The target was propionate 3-nitronate monooxygenase from Pseudomonadota.

Target sequence: MGHDNWRSSAITRNLGLRFPILQGPFGSGHSSAELAAAVTNAGGLGAYGAHHLSGEEILALAGDIRRRCDGPFNLNLWIPREKEWGPASDPARELAYLQRLAPMYRELSLLEPAHAENPLHRFEDQVEAVLEARPAVFSFVFGIPTPSILARCAERGIRTLGAATTVAEAVALEAAGVDMVIASGLEAGGHRPAFLTEPDPRSLLTTFTLLPQVRDAVSIPVIAAGGIADRRGVRAAMALGADAVQVGTAFLACNESGASRLHKRLLHQQGSTDTVLTRVASGRMARYIRNRLTESSAGWPDPALPYPFQMSLTQSLSRASMDRNLPDFATMAAGQTAGLCRHFSAAELMAALIEDPAQAAAPTT

Starting minibinder sequence: MEESFQKFLAKMVEKYPDPFWKKRFENIYLRFLYWRKTGADIDKGVDRFLKSFKKRRPEKNVKIIKDYLKEFLKWWDSQ

All structures and binding outcomes here are computational predictions, and none has been measured.

In round 1, the binder substitutions F20→H and R24→Q together outperformed the starting design in silico. Both sat in helix 2. Q24 kept the arginine's hydrogen bond to the backbone of target D216 but no longer packed against that residue, and neither side chain at position 20 made a lasting contact. Elsewhere, binder R56 gained a hydrogen bond to the backbone of target S219. Neither substitution could be credited alone, and both entered the baseline, the best design so far.

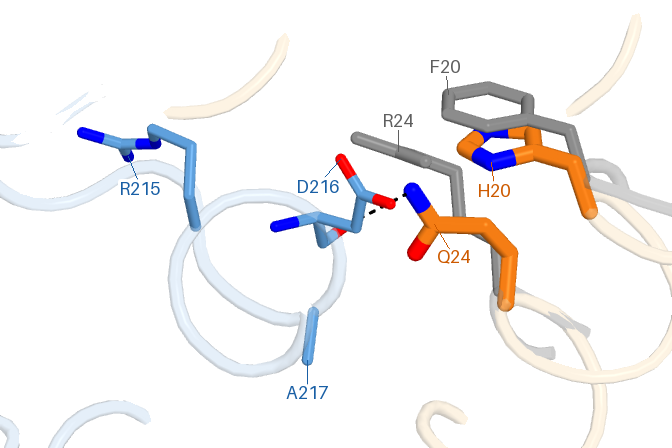
R24→Q and F20→H near target R215, D216 and A217, with old side chains gray, new ones orange and target residues blue. These views use one predicted model apiece and draw its polar contacts as dashes; some don't hold up in repeat predictions, and the text doesn't count them.

Round 2 made S52→R in helix 3, and the design ranked higher. The serine had only grazed target S219 and I220. Arginine packed against I220, hydrogen-bonded to the backbone of target V178 and formed a salt bridge with target D179. Its length and positive charge probably let it span these two loops, outweighing the loss of binder R56's new hydrogen bond. R52 joined the baseline.

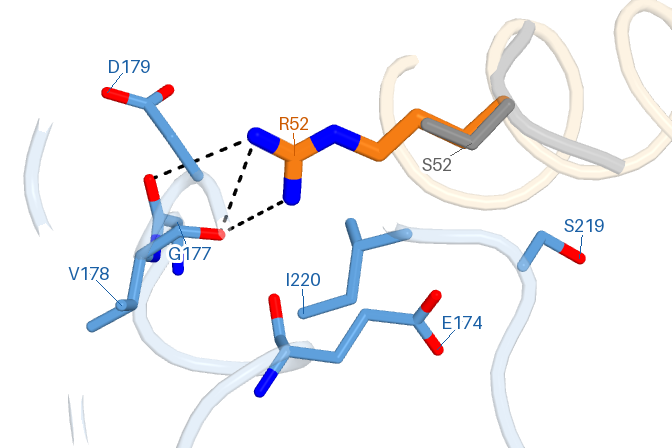
S52→R with target V178, D179, S219 and I220.

Round 3 combined W35→V, F49→R and R52→N, and ranked far lower. In the baseline, W35 had packed against target A175 and hydrogen-bonded to its backbone, F49 had brushed target E174, and R52 had paired with target D179. The variant could not be placed reliably on the target. Shortening two contacting side chains was a plausible cause, though adding a charge at position 49 may also have hurt.

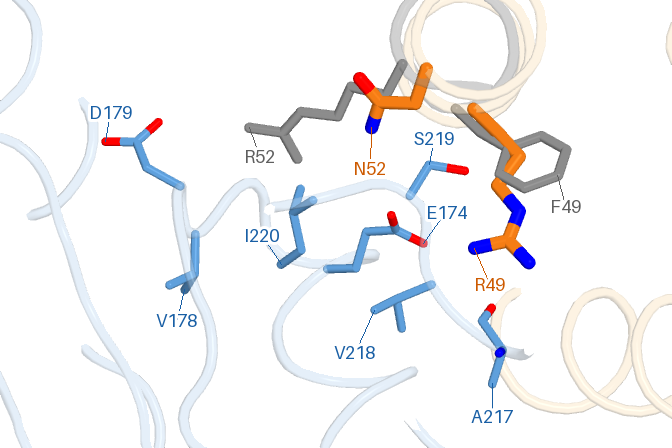
R52→N and F49→R overlaid on the baseline pose, near target E174, D179 and I220.

With H20→Y, R31→M and F53→Y, round 4 ranked about level with the baseline, which stayed in place. M31 still packed against target A175 but gave up the arginine's other target contacts: packing on V171, a salt bridge with E174 and a hydrogen bond to the A217 backbone. Y20 gained packing against target D216, which may have offset that loss. Y53, like the phenylalanine, only skimmed target S219.

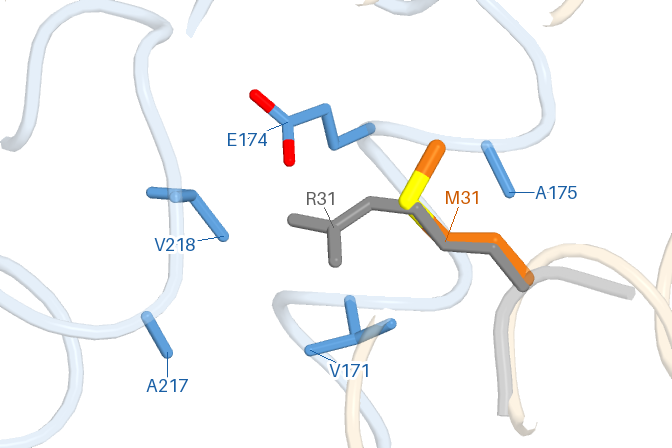
R31→M with target V171, E174, A175 and A217.

Round 5 paired N27→A with R56→K and underperformed badly in silico. Alanine kept only a faint touch where N27 had packed against target V171. K56 rested against target S219 but lost the salt bridge to target D243, while remaining near the positive charge of target R215. Binder R52 and R57 also lost hydrogen bonds to the target backbone, although binder Y34 gained packing against target A172. Losing the salt bridge may have mattered, but its effect could not be separated from the change at position 27.

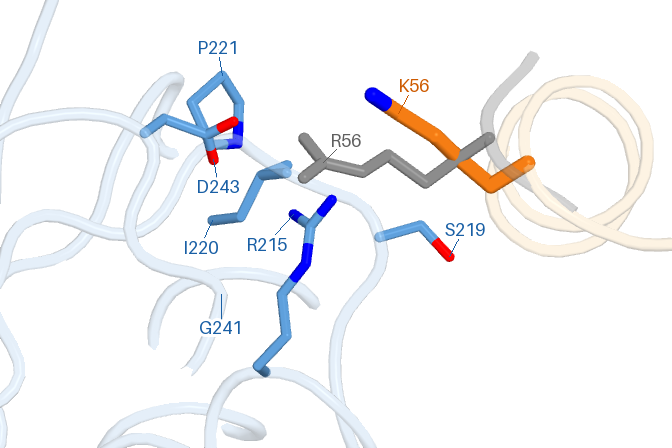
R56→K with target R215, S219 and D243.

Q24→R and R56→L, in round 6, also ranked far lower. No dependable model of the complex emerged. Arginine at position 24 had been compatible with the starting interface, so suspicion fell mainly on the leucine, which had no charge to replace R56's pairing with target D243.

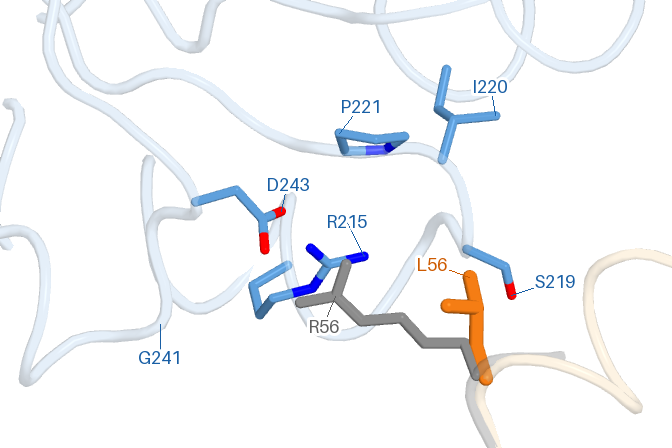
R56→L overlaid on the baseline pose, near target R215, S219 and D243.

Round 7 tried D77→N in helix 4, and the ranking hardly moved. Neither the aspartate nor the asparagine made a consistent target contact, which probably explained why removing the charge mattered so little. The baseline kept D77.

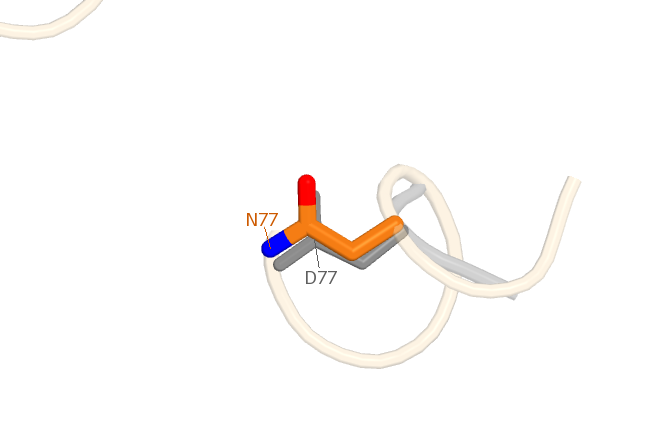
D77→N, with no target residue near enough to draw.

In round 8, R31→M with F72→Q ranked far below the baseline. The variant's position on the target was uncertain. Methionine could not reproduce R31's salt bridge to target E174, yet it had been tolerated alongside other substitutions in round 4. F72, in helix 4, had no stable target contact, so a polar replacement might have disturbed the binder's own fold. Alternatively, M31 may have needed its earlier companions.

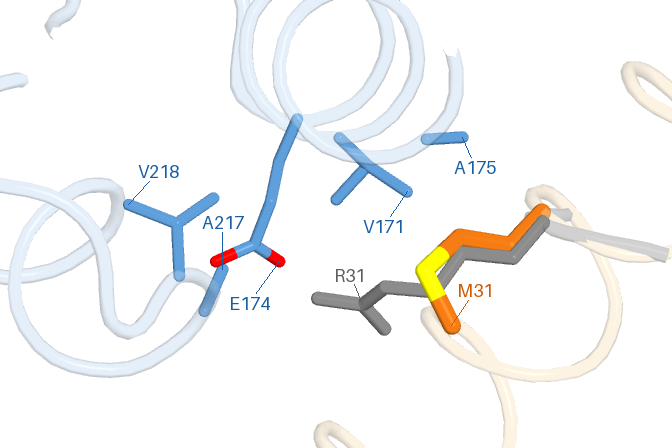
R31→M overlaid on the baseline pose, near target V171, E174 and A175.

Round 9 changed only R31→W and underperformed by a wide margin in silico. With no trustworthy placement, the tryptophan's contacts were unknown. Arginine had offered a flexible stalk to pack against target V171 and A175 and a charged tip for target E174. A rigid, bulky, neutral ring probably fitted that site poorly.

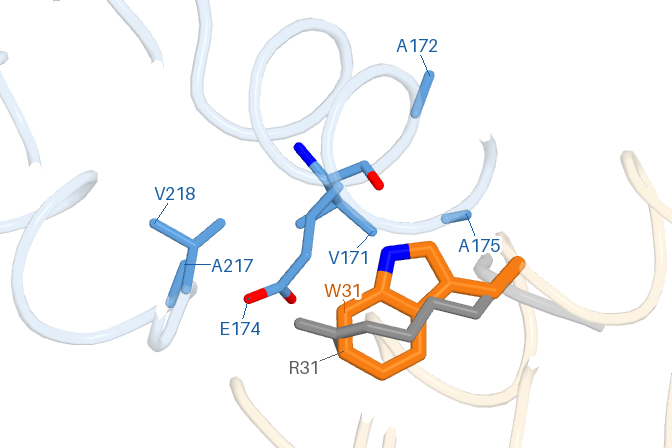
R31→W overlaid on the baseline pose, near target V171, E174, A175 and A217.

Round 10 brought together H20→F, F53→Y and R57→K, and ranked higher. The restored F20 packed against target D216, while Y53 again only grazed target S219. In a binder loop, K57 kept the hydrogen bonds to the backbones of target R215 and V218, dropped the one to D216 and added packing against S219. Binder Q24 and R52 lost their hydrogen bonds to the target backbone. The added packing may have outweighed these losses, though no substitution was tested alone. All three entered the baseline.

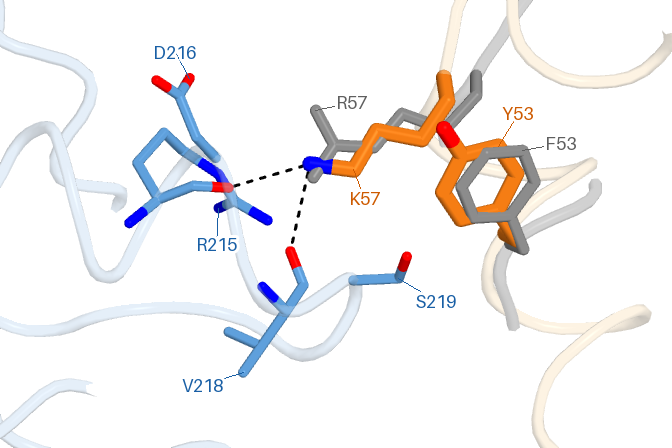
R57→K and F53→Y with target R215, D216, V218 and S219.

F20→Y, R31→M and K57→T ranked far lower in round 11, and the binder found no convincing position on the target. This variant differed from that of round 4 only at position 57. Although the two faced different baselines, the comparison pointed to threonine, which was probably too short to reach the backbone of target R215 and V218 as lysine and arginine had.

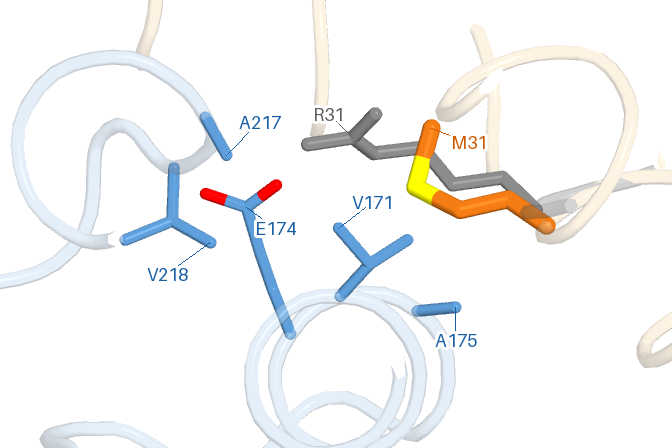
R31→M overlaid on the baseline pose, near target E174, A175 and A217.

Round 12 made R48→K and R52→H in helix 3 and underperformed the baseline in silico. K48 lost the hydrogen bond to the backbone of target A175 and scarcely reached target G177, where the arginine had packed. H52 lay against target S219 and I220 but formed no salt bridge with target D179. Both replacements were shorter, and the lost polar contacts likely explained the drop.

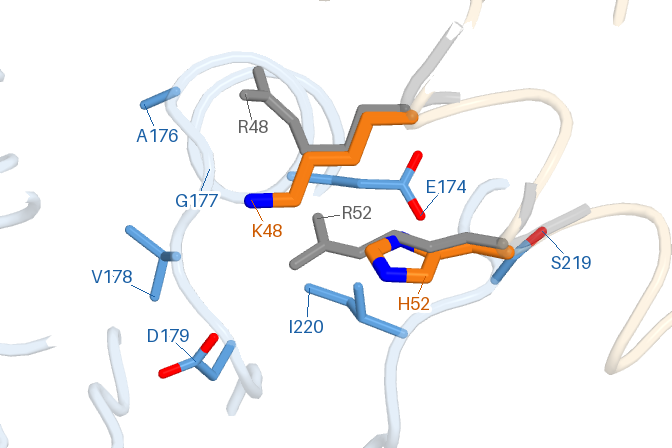
R52→H and R48→K with target G177, D179, S219 and I220.

In round 13, R48→L, R52→H and K57→E ranked far lower. The complex could not be modelled with confidence, so any explanation rested on chemistry. Leucine's side chain could not hydrogen-bond to target A175, histidine had already failed to pair with target D179, and glutamate could not donate the hydrogen bonds that lysine could offer the target backbone.

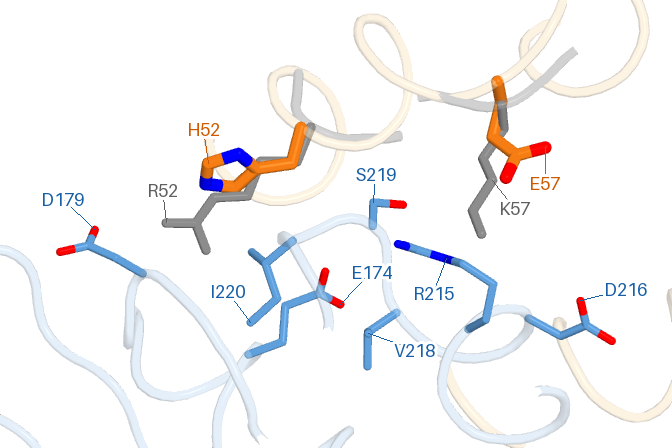
R52→H and K57→E overlaid on the baseline pose, near target D179, R215, D216 and V218.

The best design overall came from round 10. Carrying R24→Q, S52→R, F53→Y and R57→K, it ranked far higher than the start and had a confidently predicted interface.

Final sequence: MEESFQKFLAKMVEKYPDPFWKKQFENIYLRFLYWRKTGADIDKGVDRFLKRYKKRKPEKNVKIIKDYLKEFLKWWDSQ

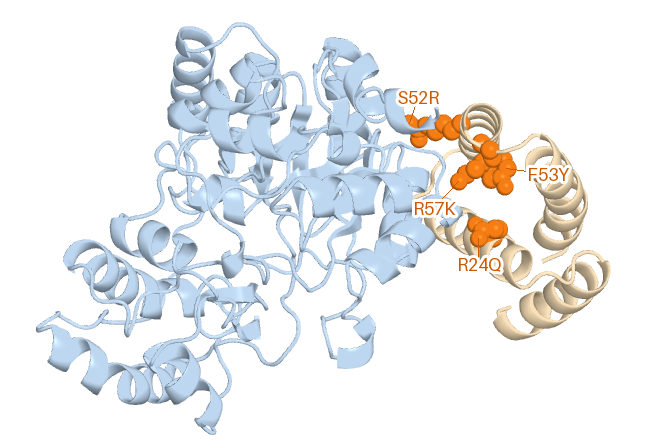
The final complex, with the target pale blue, the binder pale orange and side chains that differ from the start as orange spheres.

The predictions favored long, positively charged binder side chains that reached the target's acids: R31 to E174, R52 to D179 and R56 to D243. They also favored hydrogen-bond donors facing the target backbone, with binder W35 and R48 at target A175, and lysine or arginine at position 57 for target R215 and V218. Packing completed the interface, with binder F20 on target D216, N27 on V171, L30 on A168, and Y34 on I144, A175 and A176. The changes to avoid were tryptophan at position 31 and, judging from combined substitutions, shorter, neutral or acidic replacements for R48, R52, R56 and K57.